# Editing an antibody Fv against an HPr-rel-A system PqqD family protein

The target is an HPr-rel-A system PqqD family protein from Ornithinimicrobium: MSGAGDAKEQTSTWQRDPAWGVADRPEEGDHGGRVYVAPLDTGIIHVLAGPAAVVCRGALAGHDVDAIREVAARELDVERDDVDPAAVRELLDELVSMGLLRRG

The starting Fv, with heavy (HC) and light (LC) chains each numbered sequentially: VH: QVQLVQSGAEVKKPGASVKVSCKASGYTFTDSNMHWVRQAPGQRPEWMGWIDPESGRTKYSQKFQDRVNLTRDTSASTVFMELINLRFEDTAIYYCIRIRGFGPWGQGTLVTVSS VL: EIVLTQSPLSLPVTLGQPASISCRSSQDLKLEFGLYFLNWFQQRPGQSPRRLIYKASDRSSGVPDRFSGSGSGTDFTLRISRVEAEDIGVYYCMQSLSYPHTFGQGTRLEIK

This is the structural model for those sequences.
Amino acid sequence: MSGAGDAKEQTSTWQRDPAWGVADRPEEGDHGGRVYVAPLDTGIIHVLAGPAAVVCRGALAGHDVDAIREVAARELDVERDDVDPAAVRELLDELVSMGLLRRG
Amino acid sequence: QVQLVQSGAEVKKPGASVKVSCKASGYTFTDSNMHWVRQAPGQRPEWMGWIDPESGRTKYSQKFQDRVNLTRDTSASTVFMELINLRFEDTAIYYCIRIRGFGPWGQGTLVTVSS
Amino acid sequence: EIVLTQSPLSLPVTLGQPASISCRSSQDLKLEFGLYFLNWFQQRPGQSPRRLIYKASDRSSGVPDRFSGSGSGTDFTLRISRVEAEDIGVYYCMQSLSYPHTFGQGTRLEIK
């Protein structure tokens, strides 16, 4: 069982799992652009857009949750306080669950 | 207090260009994107684009993309909106807007395109 | 691009009475994080617009509590609980979900 403890946020940063490739296209589409990710062994491409792209990009830049919220706020034209930290953590957990990110 | 002060009214002929300045004060200039919106007489406002003053990165409405250029001078806390190949329908008040935080729009710059 | 349709376009109201303005979006304005990217602006005669409401329901700083926003998905409402003389002007909804950001046609609030 993880030693994450009760809401201590033991994991504060994330890293790309080296088994995955990433191509970041911040200029594509609407807010947040697109992030293309694929396991190197299968090559099956997943496309992240909107909030998922913003959160992924921030995590890959080494940001913690609050820094990701600030980047998201700028990209989405909202205030940092409008970006729910629990929602950011939920997206990060999904990216870890799929294998793209590792907890730092 | 946050202030956005724009350059004065302009009268231009069709085919000319205009460059409107917007000087920001009362906050850290690079903390917030600066948006531009215009409003023709009696019409709804129309979003033109934004500039990130820190990086200079821009996003433009497709309608204006081939005619608008947003730039900034960080040492002067100023953004500029240039619109080229002016037409009669470009007659409008042009506003700069700081989106994040509470603050007013700029006071507006009337650009009149007249033969 | 997203079309916003306001109704009514002209709204005569007696001082002290409530007013409601509707905005319908051609697309759902929600992104993840549970946010609605629908804003309301007030433009008094001869003035720059000012933001009243963002995220569909949050009042901007300094906006009186007689102004409220509600709605979800594609249907949104601005309500003024008791109209005052200073409320005369044009009200616009605006979406900031997708580029280009777009405004509704405006609703002219008048005192009858």

All structures and binding outcomes here are computed, and none has been tested by experiment.

## Contacts in CDR-H2 and the light-chain loops

The first candidate puts tyrosine in place of both HC Arg57 (CDR-H2) and LC Phe37 (CDR-L1), which is predicted to weaken binding greatly. In the starting design, which remains the reference, HC Arg57 forms a salt bridge with target Glu75, and LC Phe37 rests against target Leu76 and Val78. The candidate cannot be placed reliably on the target, so a lost charge pair and a buried hydroxyl are only possible causes.

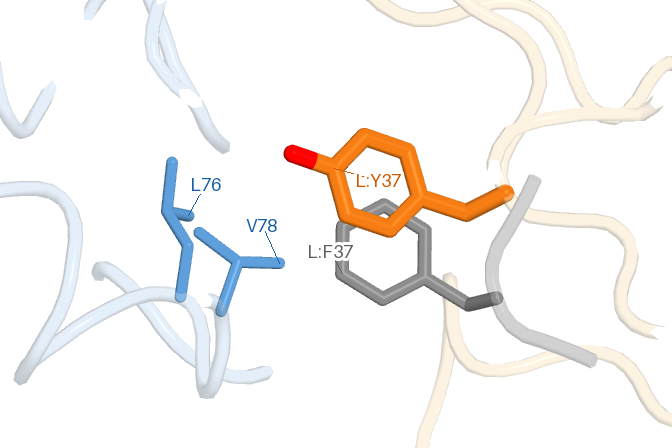
Tyrosine (orange) in place of LC Phe37 (gray), with target Leu76 and Val78 (blue). In every panel, a dashed line is a polar contact in that particular model; a bond that most other predictions lack is treated as absent in the text.

A candidate with arginine in place of HC Glu54 (CDR-H2) and phenylalanine in place of LC Leu97 (CDR-L3), modelled with the target, is seemingly a weaker binder. The original residues only graze target Arg74 and His31, respectively. Repulsion between the arginines is plausible, but there is no dependable structure to show it.

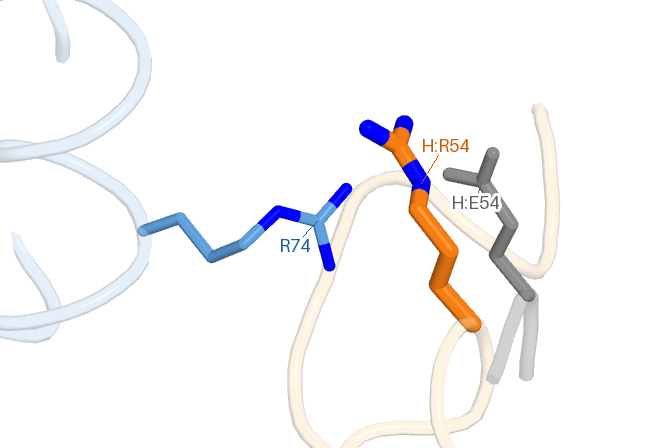
Arginine in place of HC Glu54, with target Arg74.

By prediction, isoleucine in place of LC Leu35 (CDR-L1) would make binding stronger. Leucine merely brushes target Asp82, whereas isoleucine packs against both Asp82 and Val78. Branching nearer the backbone seems to fit this surface better, even though LC Tyr99 loses a hydrogen bond to target His31. This candidate becomes the reference.

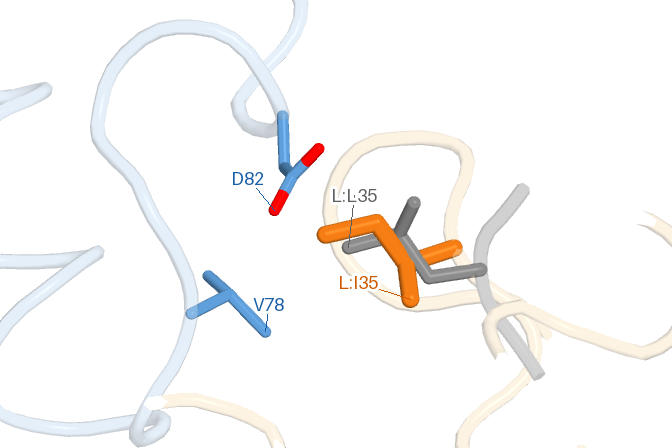
Isoleucine in place of LC Leu35, with target Val78 and Asp82.

With glutamine in place of HC Asp52 (CDR-H2) and histidine in place of LC Tyr99 (CDR-L3), predicted recognition of the target is poorer. Neutral glutamine gives up the salt bridge to target Arg74, while histidine holds on to target Asp30 but no longer packs against His31. Hydrogen bonds from HC Thr30 and Asn33 also disappear. Either edit could be responsible.

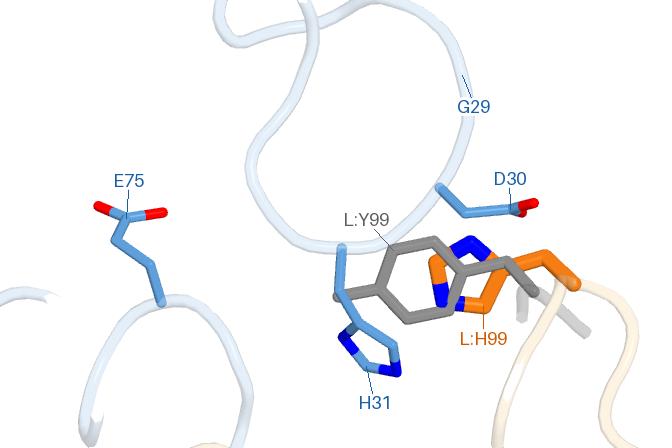
Histidine in place of LC Tyr99, with target Asp30 and His31.

Phenylalanine in place of LC Glu32 (CDR-L1) weakens computed binding. Both side chains lie against target Pro51, so the contacts do not explain the decline.

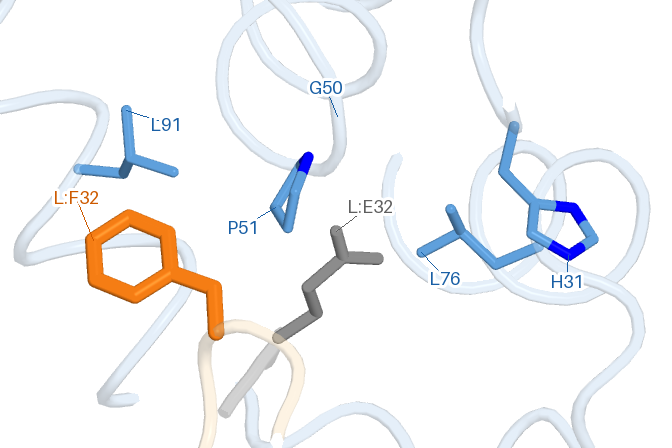
Phenylalanine in place of LC Glu32, with target His31, Pro51 and Leu76.

## The surface around target Val78

Modelled with aspartate in place of HC Glu54 and histidine in place of LC Ile35, the Fv appears to be a far weaker binder. In the current reference, HC Glu54 forms a salt bridge with target Arg74, and LC Ile35 covers target Val78 and Asp82. Aspartate may be too short, or histidine too polar, but the candidate yields no trustworthy structure.

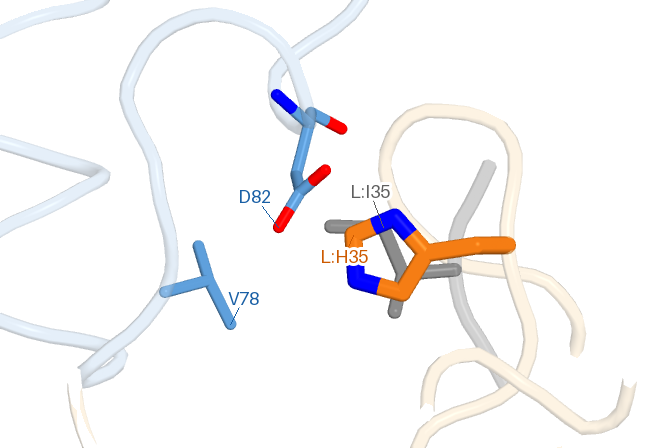
Histidine in place of LC Ile35, with target Val78 and Asp82.

According to the prediction, valine in place of LC Phe37 would make binding much weaker. No clear binding arrangement emerges. This lone edit suggests that target Leu76 and Val78 need the reach and broad nonpolar face of the phenyl ring.

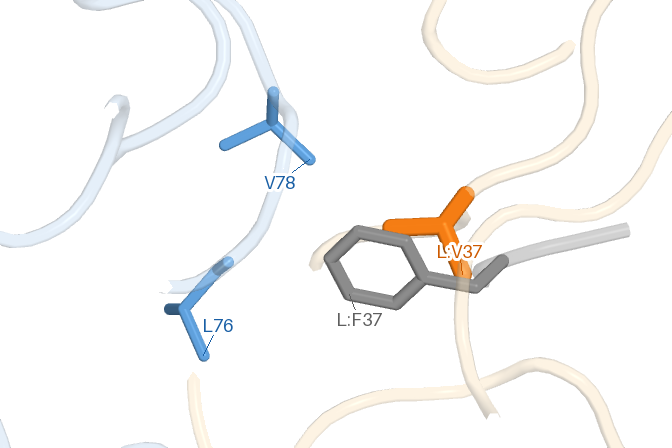
Valine in place of LC Phe37, with target Leu76 and Val78.

With phenylalanine in place of HC Arg100 (CDR-H3) and asparagine in place of LC Tyr99, computed recognition is far poorer. In the reference, the arginine pairs with target Glu70, lies along Asp77 to Glu79 and hydrogen-bonds to the Val78 backbone. A rigid nonpolar ring may suit this acidic stretch badly, and asparagine may lose tyrosine's packing, but the new complex is too uncertain to tell.

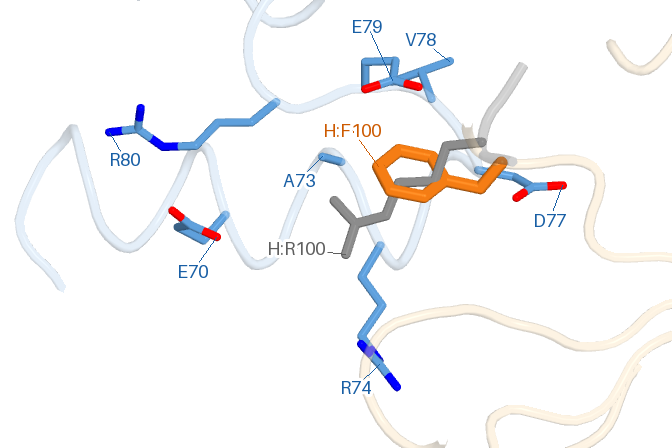
Phenylalanine in place of HC Arg100, with target Glu70, Asp77, Val78 and Glu79.

Glutamine in place of HC Arg100, together with aspartate in place of LC Ser60 (CDR-L2), has essentially no effect on predicted binding. Glutamine still packs against target Asp77 and Val78, and losing the Glu70 salt bridge may be offset by removing a positive charge near target Arg74. Neither residue at LC position 60 makes lasting contact. The reference is unchanged.

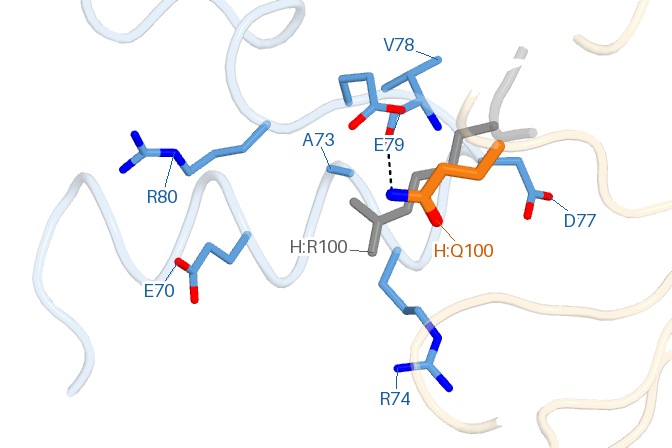
Glutamine in place of HC Arg100, with target Glu70, Arg74, Asp77 and Val78.

## Around target Pro51, Asp30 and Val83

The candidate with leucine in place of both HC Ile99 (CDR-H3) and LC Phe33 (CDR-L1) is, as modelled, seemingly a stronger binder. HC Leu99 reaches target Asp77, where isoleucine had no stable contact. LC Leu33 covers less nonpolar surface than phenylalanine, but keeps target Pro51 and Val83 and adds a backbone-to-backbone hydrogen bond with Asp84, perhaps because the smaller side chain lets the loop settle. HC Arg100 gains a salt bridge to target Glu79, while HC Arg57 loses its own to Glu75. The edits cannot be credited separately, and both enter the reference.

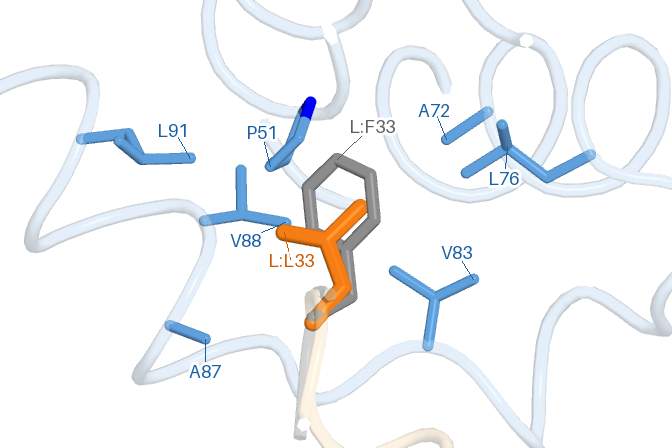
Leucine in place of LC Phe33, with target Pro51, Leu76, Val83 and Leu91.

On the next prediction, tyrosine in place of LC Lys30 and phenylalanine in place of LC Glu32, both in CDR-L1, would make binding much stronger. Unlike lysine, tyrosine rests on target Pro51, and phenylalanine spreads across target His31, Gly50, Pro51, Val54 and Leu76. HC Asp31 and Asn33 also gain hydrogen bonds to target Arg74. The same phenylalanine was unfavorable earlier, so its value probably depends on its neighbors, whether LC Tyr30 or the smaller LC Leu33. This candidate becomes the reference.

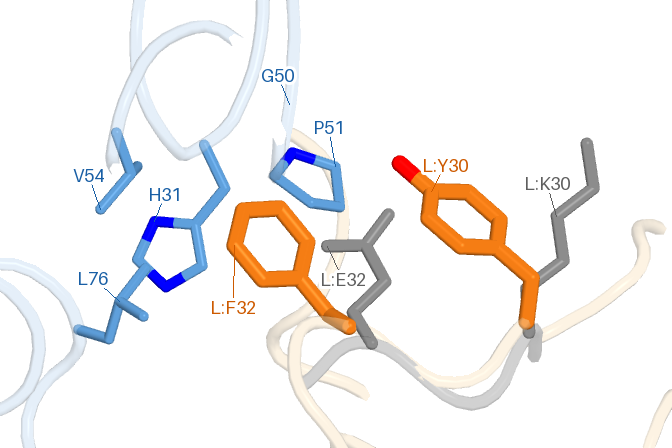
Tyrosine in place of LC Lys30 and phenylalanine in place of LC Glu32, with target His31, Pro51, Val54 and Leu76.

With arginine in place of LC Tyr99, predicted recognition is much poorer. Arginine gains a salt bridge to target Asp30 but loses the ring's packing against Asp30 and His31. Among other shifts, LC Tyr30 leaves target Pro51. A complementary charge apparently cannot replace the aromatic surface.

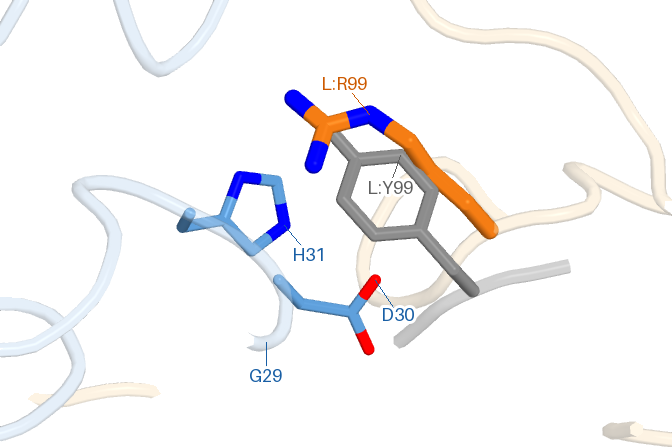
Arginine in place of LC Tyr99, with target Gly29, Asp30 and His31.

Leucine in place of LC Ile35, combined with valine in place of LC Leu97, sharply weakens predicted binding. Leucine loses target Val78 and Val83 and only skims Asp82, while LC position 97 stays marginal. This agrees with the earlier preference for isoleucine, although valine may contribute.

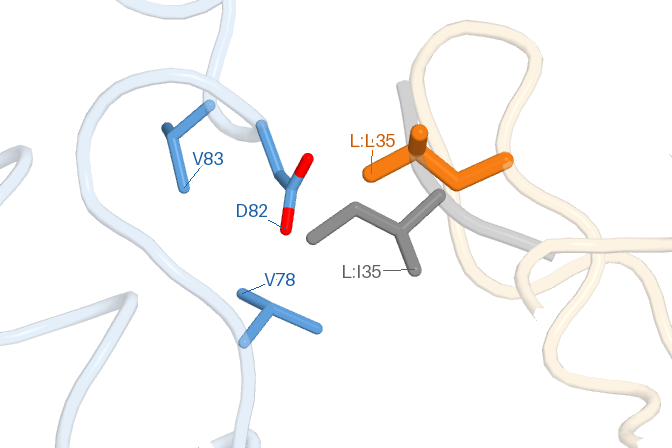
Leucine in place of LC Ile35, with target Val78, Asp82 and Val83.

The candidate with tryptophan in place of LC Phe32, modelled in complex, looks like a much weaker binder. The larger ring trades target His31, Gly50 and Val54 for Val83, Ala87, Val88 and Leu91. LC Tyr30 and Leu33 both lose target Pro51, suggesting that the added bulk displaces them.

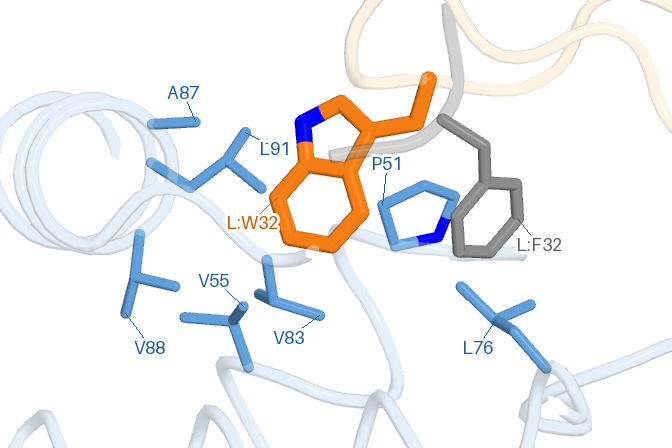
Tryptophan in place of LC Phe32, with target Pro51, Leu76, Val83 and Leu91.

As computed, asparagine in place of HC Ser32 (CDR-H1) and phenylalanine in place of LC Ile35 would make binding weaker. Asparagine makes only glancing contact, and phenylalanine meets the same target residues as isoleucine. However, LC Phe37 loses target Val78, HC Leu99 loses target Asp77, and HC Arg100 loses target Glu70. Crowding by either larger side chain could explain this.

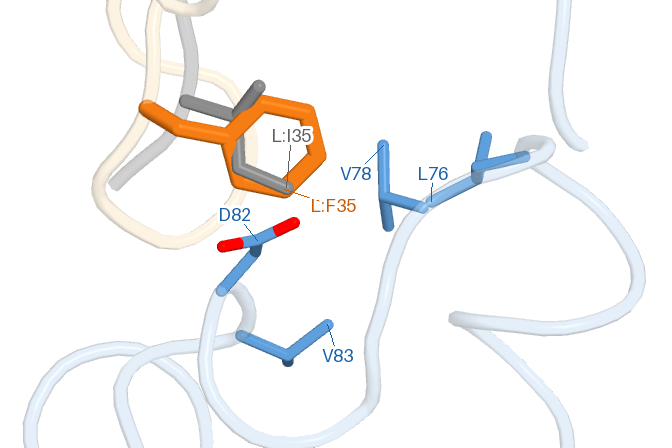
Phenylalanine in place of LC Ile35, with target Leu76, Val78, Asp82 and Val83.

## The whole interface

The best design carries HC Leu99 and LC Tyr30, Phe32, Leu33 and Ile35. Its interface is modelled with confidence, and it is predicted to bind far better than the starting Fv.

Its sequence is: VH: QVQLVQSGAEVKKPGASVKVSCKASGYTFTDSNMHWVRQAPGQRPEWMGWIDPESGRTKYSQKFQDRVNLTRDTSASTVFMELINLRFEDTAIYYCIRLRGFGPWGQGTLVTVSS VL: EIVLTQSPLSLPVTLGQPASISCRSSQDLYLFLGIYFLNWFQQRPGQSPRRLIYKASDRSSGVPDRFSGSGSGTDFTLRISRVEAEDIGVYYCMQSLSYPHTFGQGTRLEIK

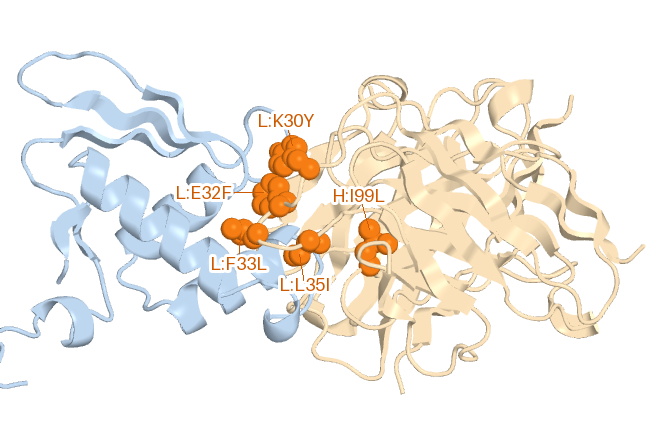
The final complex, with the target pale blue, the binder pale orange and side chains that differ from the start as orange spheres.

The predictions favor a closely fitted, largely nonpolar CDR-L1. Around target Pro51, that means aromatic LC Tyr30 and Phe32 in combination with the smaller LC Leu33. Around target Val78, it means beta-branched LC Ile35 and the ring of LC Phe37. Target Asp30 and His31 are best served by tyrosine at LC position 99.

The favored heavy chain is mostly polar at the interface. Acidic HC Asp52 and Glu54 meet target Arg74, HC His35 and Leu99 meet target Asp77, and HC position 100 offers a long polar side chain, arginine or possibly glutamine.

The predictions argue against tryptophan at LC 32, leucine at LC 35, valine at LC 37 and arginine at LC 99. Rings at LC 35 and loss of the CDR-H2 acids also look unfavorable, though these appear only alongside other edits.